The target was a DUF3343 domain-containing protein from Enterococcus: MQTYGVALFYSTREAMKAEEIAKEAQLAVRIIPTPEKIHASCGFSLKYPLKEEEALMSLLTAAEIASEGFYHAAQEGLKTNYILVQKG

The starting antibody Fv, numbered sequentially along each chain, was: VH: EVQLVQSGAEVKKPGASVKVSCKASGYTLTDNDMHWVRQAPGQGLEWIGYIYPVTGSTTYRRKFQGRVTMTADTSTSTVYMELSSLRSEDTAVYYCARAEDFSYAADYWGQGTLVTVSS VL: DVQVTQSPSSLSASVGDRVTITCRSSQSLLDSSGDNFLSWYLHKPGKAPQLLIYEASKRASGVPDRFSGSGSGTDFTLTISSLQPEDFATYYCQQFYNYRWTFGQGTKVEIK

Predicted complex (target, then binder):
């Protein structure tokens, strides 16, 4: 079973900016299509390792990038469940 | 389980182009970056670049910028690498390699494709 | 550009020997969580490379216990505690930095 975080944004521009600043800080993040099970304003989200969650949240806050929420994903084979852990 | 199967060997003349395919199975192609690495005879492993199939975004090593194009066809779970303006020093075995999500280590490799560039 | 340098370029050893290979990066590979973006591979002619170690010290699935990785930041070591006949190969370290890969020049481990 694989676990990871999914950060949601209000727009594609914000998602792309978030990825840019996170990569510059050497965080292991990537843009993914927003999972269909998650209701979101934007079709793109950031996938990130859970061990980097606090660093990512701090970085987004410092850059004044508003997140729409944070989910934890648990993936087992081709099935993934999502749990909302923080609203934006 | 996870398998990366590449197209067969190619023989090309200088100035031509080659397009190598890498078909993925056992996972969803859009979950990971796909990298390309080559090894020329008597040389070590050399990174060429990668594609992220979700966005089509590519990053190439500077020495290949302008000569390499990577594309993905998610409907066939296949990634392609095209190298143009071939030179004799491009003779090498070319590998596709999947980057593991957060470690970005190459956890699965294709079997390799020999590209020979000769007059 | 982040550069990685392996040492030695080659070595000769016997079955049962302890083998140590080093890799040095020009930039720190440490992430925000204390893990390192450094991997080790085994490569034999005619075969695809095989992942041995990721994040400097974690063994990939199916890799025997005799392979271990250590180090942090810029200096890393691959150790084979007791060399086996199938371990004669070329070994590469590989770093991930700024979303790019760089391989070391390789270390060929030959039978004595």
């Amino acid at each position: 079973m694989q676990t990871y975080g999914v950060a949601l944004f209000y727009s594609t521009r914000e998602a792309m900016k978030a990825e840019e600043i996170a990569k510059e800080a050497q965080l292991a993040v990537r843009i993914i299509p927003t999972p269909e099970k998650i209701h979101a304003s934007c079709g793109f989200s950031l996938k990130y390792p859970l061990k980097e969650e606090e660093a990512l949240m701090s970085l987004l806050t410092a850059a004044e990038i508003a997140s729409e929420g944070f989910y934890h994903a648990a993936q087992e084979g081709l099935k993934t469940n999502y749990i909302l852990v923080q609203k934006g | 389980e996870v398998q990366l199967v590449q197209s067969g060997a190619e023989v090309k003349k200088p100035g031509a182009s080659v397009k190598v395919s890498c078909k993925a199975s056992g996972y969803t192609l859009t979950d990971n970056d796909m990298h390309w690495v080559r090894q020329a005879p008597g040389q070590g492993l050399e990174w060429i670049g990668y594609i992220y199939p979700v966005t089509g975004s590519t990053t190439y090593r500077r020495k290949f910028q302008g000569r390499v194009t990577m594309t993905a066809d998610t409907s066939t779970s296949t990634v392609y690498m095209e190298l143009s303006s071939l030179r004799s020093e491009d003779t090498a075995v070319y590998y596709c390699a999947r980057a593991e999500d957060f470690s970005y280590a190459a956890d699965y490799w294709g079997q390799g494709t020999l590209v020979t560039v000769s007059s | 550009d982040v550069q990685v340098t392996q040492s030695p370029s080659s070595l000769s050893a016997s079955v049962g020997d302890r083998v140590t290979i080093t890799c040095r990066s020009s930039q720190s590979l440490l992430d925000s969580s204390g893990d390192n973006f450094l991997s080790w591979y085994l490569h034999k002619p005619g075969k695809a490379p095989q992942l041995l170690i990721y994040e400097a010290s974690k063994r990939a699935s199916g890799v025997p216990d005799r392979f271990s990785g250590s180090g942090s930041g810029t200096d890393f070591t691959l150790t084979i505690s007791s060399l086996q006949p199938e371990d004669f190969a070329t070994y590469y370290c590989q770093q991930f930095y700024n979303y790019r890969w760089t391989f070391g020049q390789g270390t060929k481990v030959e039978i004595k």

All structures and binding changes described here were computed, and none was measured in the lab.

## Mutant 1: VH D33K/Y104I

The first mutant reversed the charge of VH D33 in CDR-H1 and replaced VH Y104 in CDR-H3 with isoleucine. The starting design could not be placed reliably on the target, so neither residue had assignable contacts. The pair was predicted to be deleterious, and the start remained the baseline. The mutant's placement was also uncertain, leaving no structural explanation.

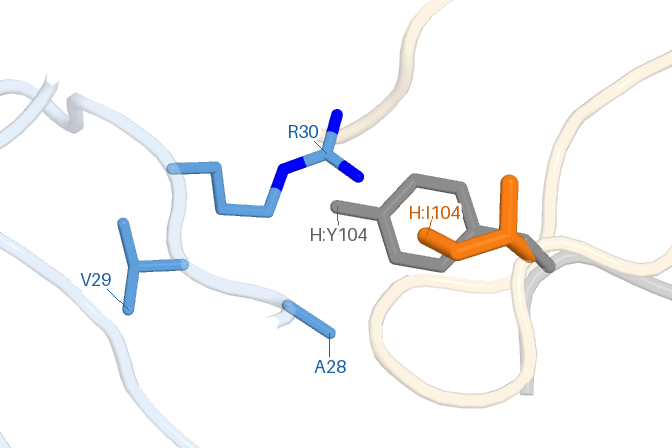
VH Y104I is shown with target A28, V29 and R30, with the old side chain in gray, the new one in orange and the target residues in blue. Throughout, dashed lines are the polar contacts of just the one model drawn; the text goes by what most predictions agree on, which may be fewer bonds.

## Mutant 2: VH Y52D

VH Y52 in CDR-H2, also without defined contacts, became aspartate. Predicted binding was far stronger, and this mutant became the baseline. VH D52 formed a salt bridge with target R30, although it also lay near the like-charged target E19. Pairing a compact carboxylate with the arginine probably helped settle the Fv on the target and outweighed that repulsion.

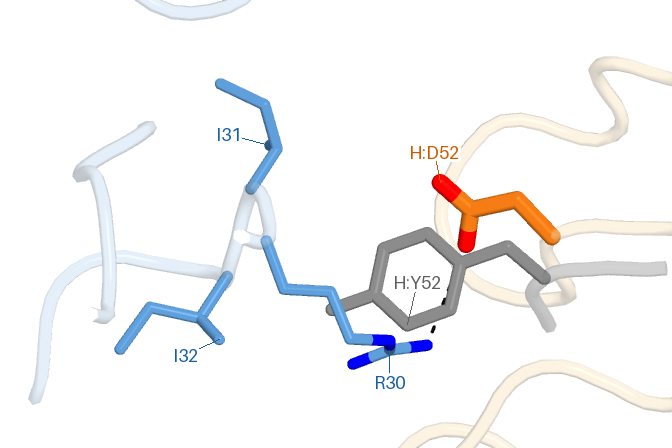
VH Y52D is shown beside target R30, I31 and I32.

## Mutant 3: VL Y99V

Valine replaced VL Y99 in CDR-L3, which lay against target K23 and hydrogen-bonded to the backbone of target L27 and V29. The edit was predicted to be neutral and was not kept. Valine touched target K23 and E24 but made neither hydrogen bond. Other contacts shifted: VH D33 gained a salt bridge to target K23, while VL D31 lost one to target K51. The gains and losses may have roughly cancelled.

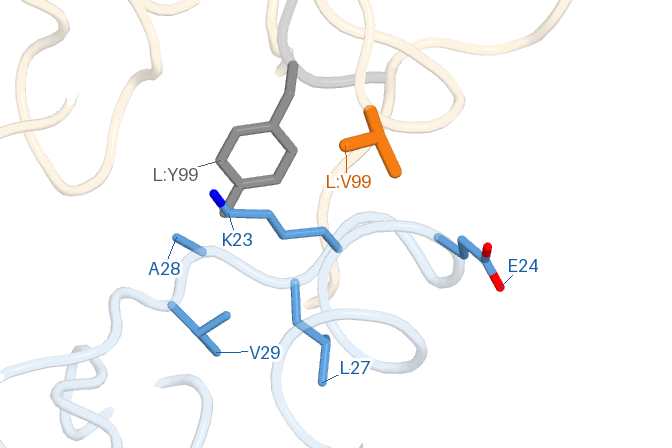
VL Y99V appears with target K23, E24, L27, A28 and V29.

## Mutant 4: VL F96H

VL F96 in CDR-L3, whose backbone hydrogen-bonded to target Q26, became histidine. By the model, this mutant was less likely to bind. Histidine made no stable target contact, and both the VL N98 backbone bond to target Q26 and the VL D31 salt bridge to target K51 disappeared. The phenyl ring may have supported the loop shape that presented those groups.

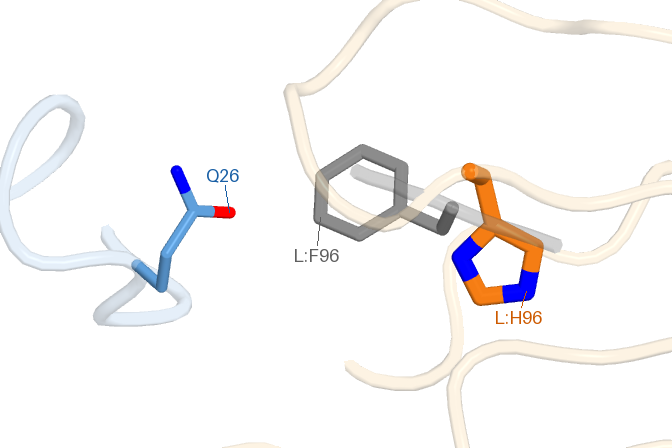
VL F96H is drawn with target Q26.

## Mutant 5: VL S32V

VL S32 in CDR-L1, which only grazed target L27, E52 and A55, became valine. The result was a large predicted gain, and the edit joined VH Y52D in the baseline. Valine packed against target E52. Its branched, nonpolar side chain probably fitted the glutamate's methylene groups better than the small serine had.

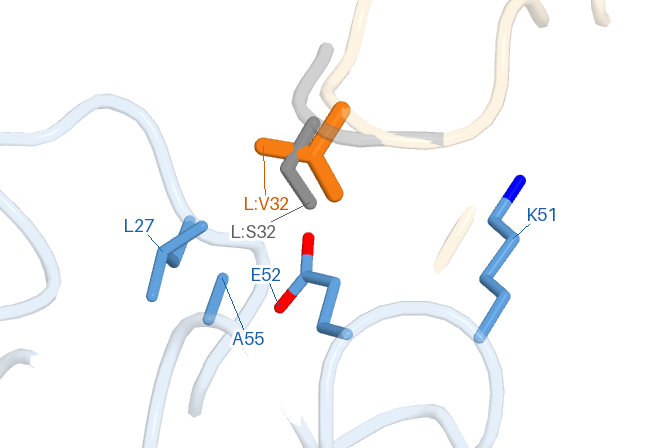
VL S32V is shown among target L27, K51, E52 and A55.

## Mutant 6: VH N32E/VL N98R

Glutamate replaced VH N32, which brushed target R30, and arginine replaced VL N98, whose backbone bonded to target Q26. Predicted binding was weaker, so neither was retained. Both contacts persisted, and VH Y50 gained a hydrogen bond to target K23, but the glutamate formed no salt bridge. These contacts did not explain the loss.

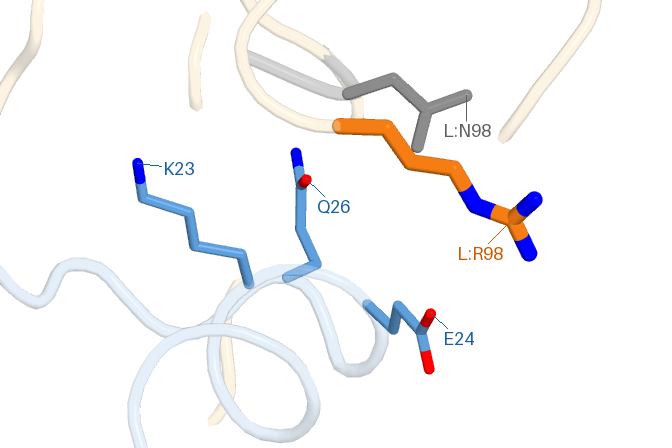
VL N98R appears beside target K23, E24 and Q26.

## Mutant 7: VH D52E/VL Y99I

This mutant lengthened VH D52, the partner of target R30, and put isoleucine in place of VL Y99, which contacted target K23 and the backbone of target L27 and V29. The model made it far less likely to bind. VH E52 paired with target K23 instead of R30 and remained near target E19. Isoleucine kept the lysine contact but lost the backbone bonds. Either edit could have been responsible.

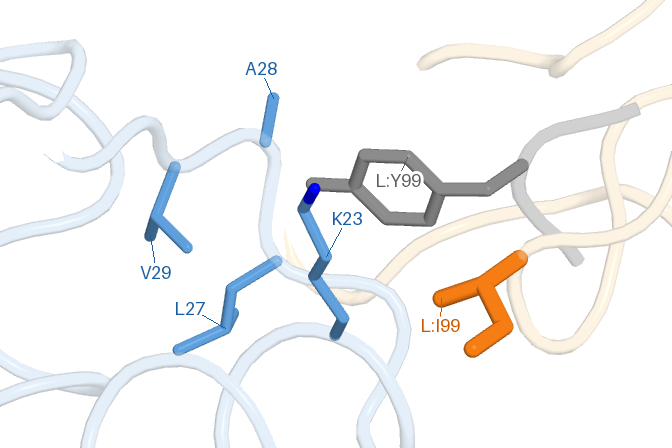
VL Y99I is drawn with target K23, L27, A28 and V29.

## Mutant 8: VL Y99I

Here isoleucine alone replaced VL Y99, with its contacts to target K23, L27 and V29. A large predicted loss followed, so this edit needed no help from VH D52E to do harm. Isoleucine touched target K23 and E24 without bonding to the backbone. As in the double mutant, VH D101 paired with target R30 and VL E55 lost target K51. Valine had been tolerated without the backbone bonds, albeit on an earlier baseline, so the wider rearrangement may have mattered as well.

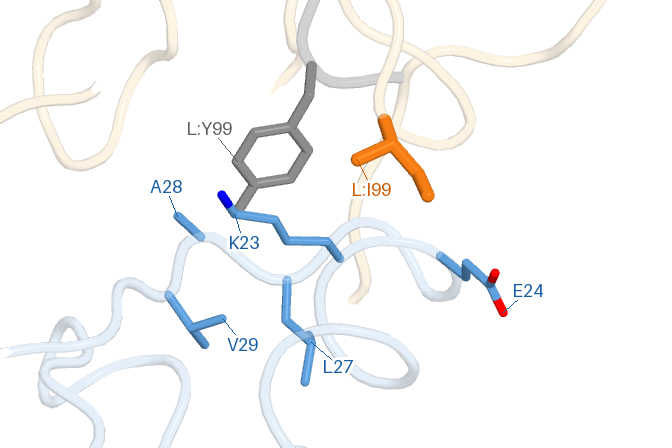
VL Y99I is shown with target K23, E24, L27, A28 and V29.

## Mutant 9: VL F96L/Y99W

Two CDR-L3 aromatics changed together: VL F96, backbone-bonded to target Q26, and VL Y99, which engaged target K23, L27 and V29. The combination was predicted to be deleterious. Leucine had no lasting contact, while tryptophan spread over target K23, Q26, L27 and A28 without the tyrosine's hydrogen bonds. VL F37 lost its packing on target Q26 and A28, and VL E55 its salt bridge. The larger ring apparently did not compensate, though the edits' effects could not be separated.

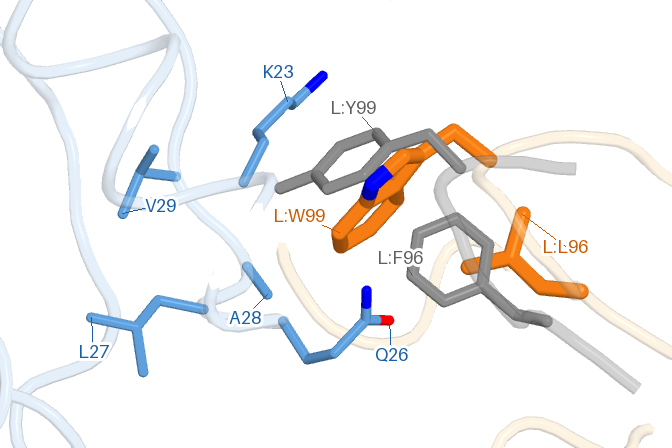
VL F96L/Y99W appears with target K23, Q26, L27, A28 and V29.

## Mutant 10: VL F37H

VL F37 in CDR-L1, resting on target Q26 and A28, became histidine. Predicted binding was much weaker. Histidine held no steady contact, and the VL E55 salt bridge and VL F96 backbone bond were lost, despite new hydrogen bonds elsewhere. A smaller, more polar ring was probably a poor cover for the methyl group of target A28.

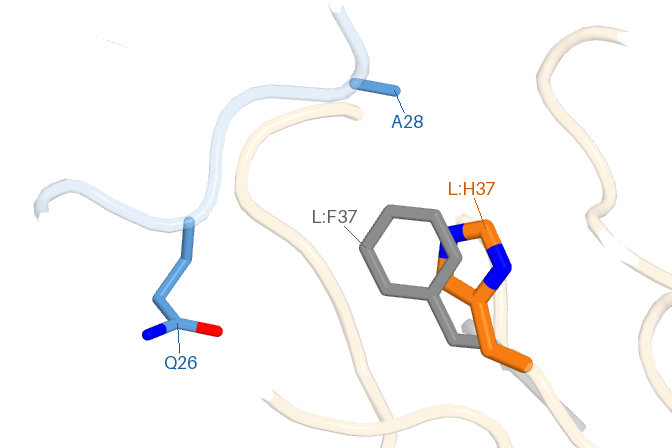
VL F37H is shown beside target Q26 and A28.

## Mutant 11: VH V54D

Aspartate replaced VH V54 in CDR-H2, which sat against target P33 and F44. This was predicted to be strongly deleterious, and the complex no longer had a reliable arrangement. The likely cause was the cost of stripping water from a carboxylate to place it against proline and phenylalanine.

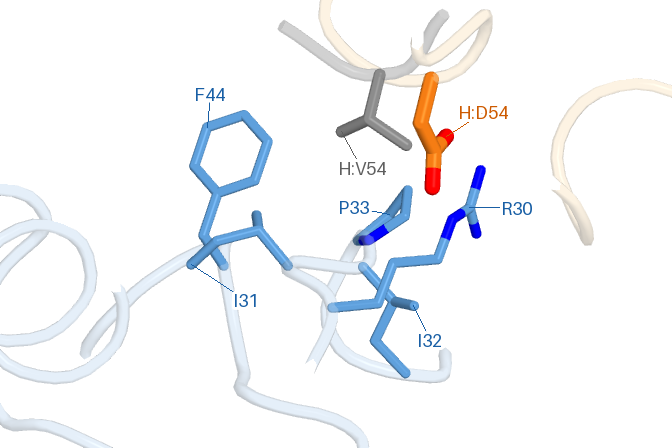
VH V54D is drawn with target R30, I31, I32, P33 and F44.

## Mutant 12: VH F102L/VL D35N

Leucine replaced VH F102 in CDR-H3, which nestled against target Y4, K47, Y48 and P49, and asparagine replaced VL D35, which was salt-bridged to target K51. Together they gave a large predicted loss. Leucine touched target Q2 but no longer Y48, and asparagine kept only a hydrogen bond to target K51. VL F37 and F96 also let go of target Q26. Losing the ring, the charge or both could have accounted for the result.

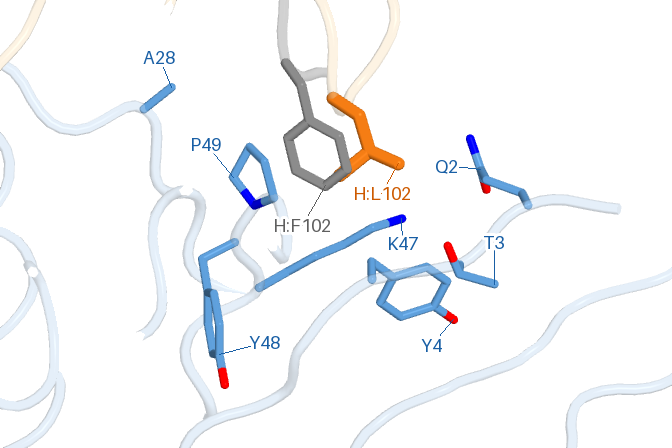
VH F102L appears among target Q2, Y4, K47, Y48 and P49.

## Mutant 13: VL D31R/E55Y

VL D31 in CDR-L1 and VL E55 in CDR-L2, both salt-bridged to target K51, became arginine and tyrosine. The mutant was more likely to bind, by the model, and became the baseline. VL R31 packed against target Q26 and hydrogen-bonded to its backbone, whereas VL Y55 made no persistent contact. VL Y97 and N98 gained contacts with target Q26 as VL F37 and F96 lost theirs. With VL D35 still pairing with target K51, the other acids may have been dispensable. The contacts pointed toward the arginine, but neither edit was tested alone.

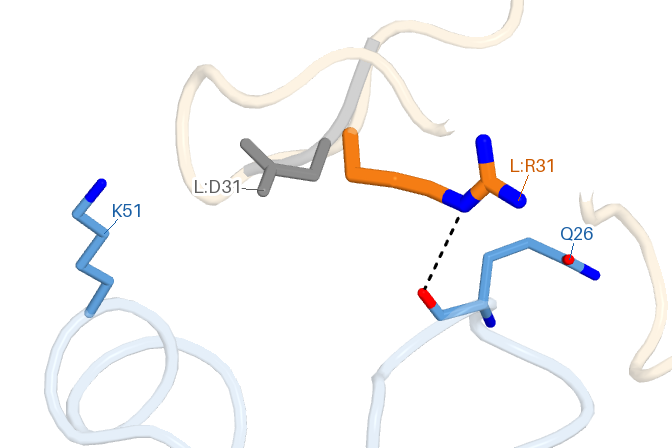
VL D31R is shown with target Q26 and K51.

## Mutant 14: VH T55I

VH T55 in CDR-H2, in contact with target I31, became isoleucine. Predicted binding was essentially unchanged, and the baseline stood. Isoleucine reached target M16 and F44 instead, apparently exchanging one nonpolar contact for others of similar worth.

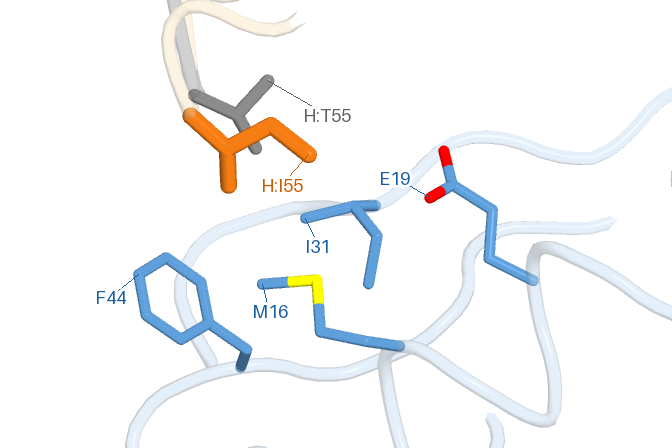
VH T55I is drawn beside target M16, E19, I31 and F44.

## Mutant 15: VH F102Y

This edit added a hydroxyl to VH F102, the ring lying against target Y4, K47, Y48 and P49. The outcome was a predicted loss. Tyrosine retained target K47 and P49 but parted from both target tyrosines, suggesting that the site accommodated the longer, polar tip poorly.

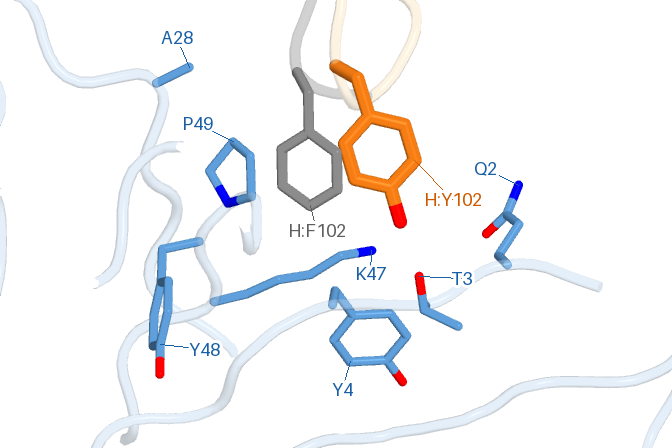
VH F102Y appears with target Q2, Y4, K47, Y48 and P49.

## Mutant 16: VL K58Y

Tyrosine replaced VL K58 in CDR-L2, which sat near the like-charged target K51. The model rated the mutant about equally likely to bind, and it was not carried forward. Tyrosine found no stable partner, although VH T55 picked up target M16. Any repulsion between the lysines had probably been mild, since both side chains are flexible and readily solvated.

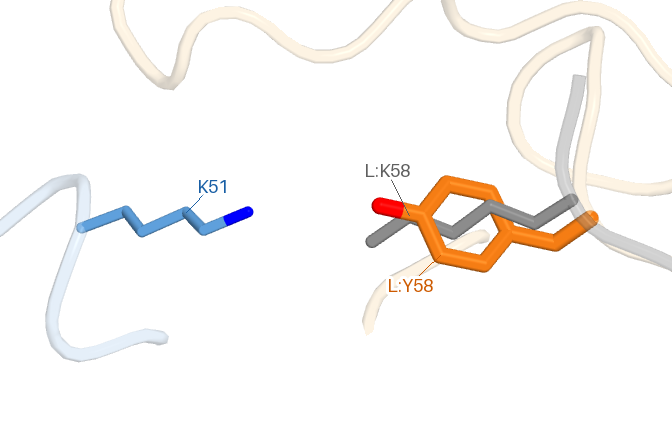
VL K58Y is shown with target K51.

## Mutant 17: VL Y97I

VL Y97 in CDR-L3, which leaned on target Q26, became isoleucine. The edit was predicted to be neutral, leaving the baseline as it was. Isoleucine only skimmed target Q26, and VH T55 again gained target M16. The ring's packing seemed to contribute little.

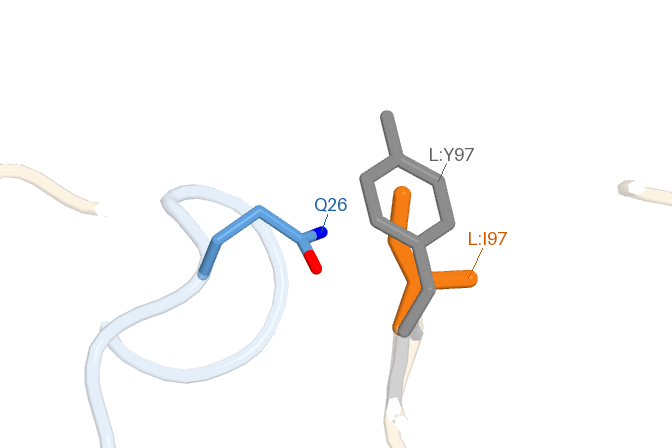
VL Y97I is drawn beside target Q26.

## Mutant 18: VL R31Y

Tyrosine replaced VL R31, which lay along target Q26 and bonded to its backbone. Predicted binding was far weaker. The ring still packed there, but the hydrogen bond was gone, as were the VL N98 backbone bond to target Q26 and the VH Y104 contact with target A28. Arginine's reach and hydrogen-bond donors probably secured this target loop in a way that packing alone could not.

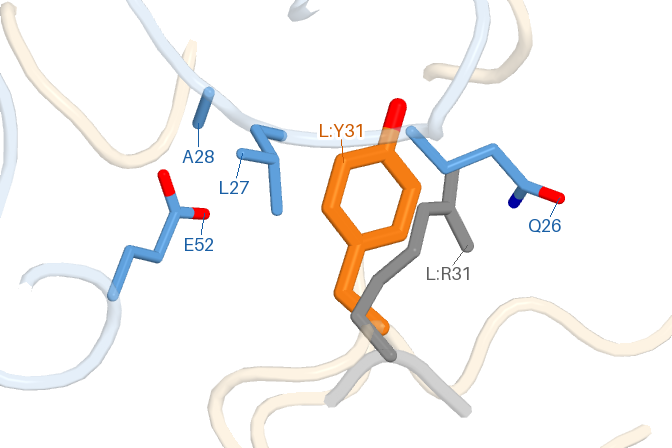
VL R31Y appears with target Q26, L27, A28 and E52.

## The best design and what the target favored

Mutant 13 was the best design, carrying VH Y52D and VL D31R/S32V/E55Y. It had a confidently modelled interface and far stronger predicted binding than the start.

Its sequence was: VH: EVQLVQSGAEVKKPGASVKVSCKASGYTLTDNDMHWVRQAPGQGLEWIGYIDPVTGSTTYRRKFQGRVTMTADTSTSTVYMELSSLRSEDTAVYYCARAEDFSYAADYWGQGTLVTVSS VL: DVQVTQSPSSLSASVGDRVTITCRSSQSLLRVSGDNFLSWYLHKPGKAPQLLIYYASKRASGVPDRFSGSGSGTDFTLTISSLQPEDFATYYCQQFYNYRWTFGQGTKVEIK

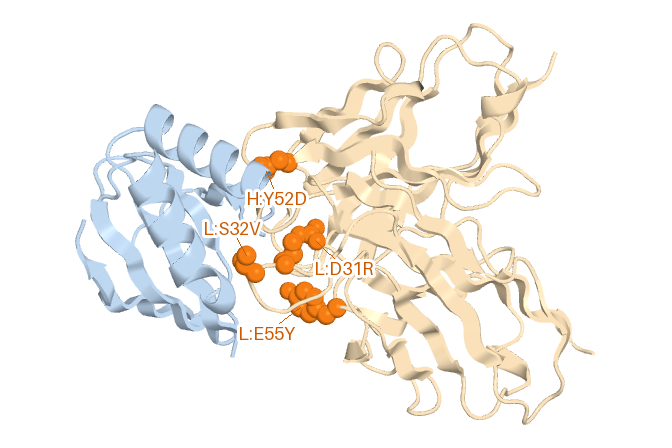
The whole final complex is shown with the target in pale blue, the binder in pale orange and the side chains that differ from the start as orange spheres.

On VH, the predictions favored a short acid at position 52, which joined VH D33 and the backbone of VH T30 and D31 around target R30. They also favored a nonpolar side chain at VH 54 against target P33 and F44, and phenylalanine at VH 102 against target Y4, K47, Y48 and P49. VH D101 paired with target K47, and VH Y104 engaged target A28 and V29, though neither was tested alone.

On VL, the predictions favored hydrogen bonds to the exposed backbone of the target's Q26 to V29 loop, supplied by VL R31 and Y99, along with phenylalanines at VL 37 and 96. Valine was preferred to serine at VL 32, although its contact with target E52 did not persist in the final model. VL D35 supplied the remaining salt bridge to target K51.

VH 55, VL 58 and VL 97 each tolerated the one substitution tried. The predictions argued against an acid at VH 54, a hydroxyl on VH F102, histidine at VL 37 or 96, tyrosine at VL 31 and isoleucine at VL 99.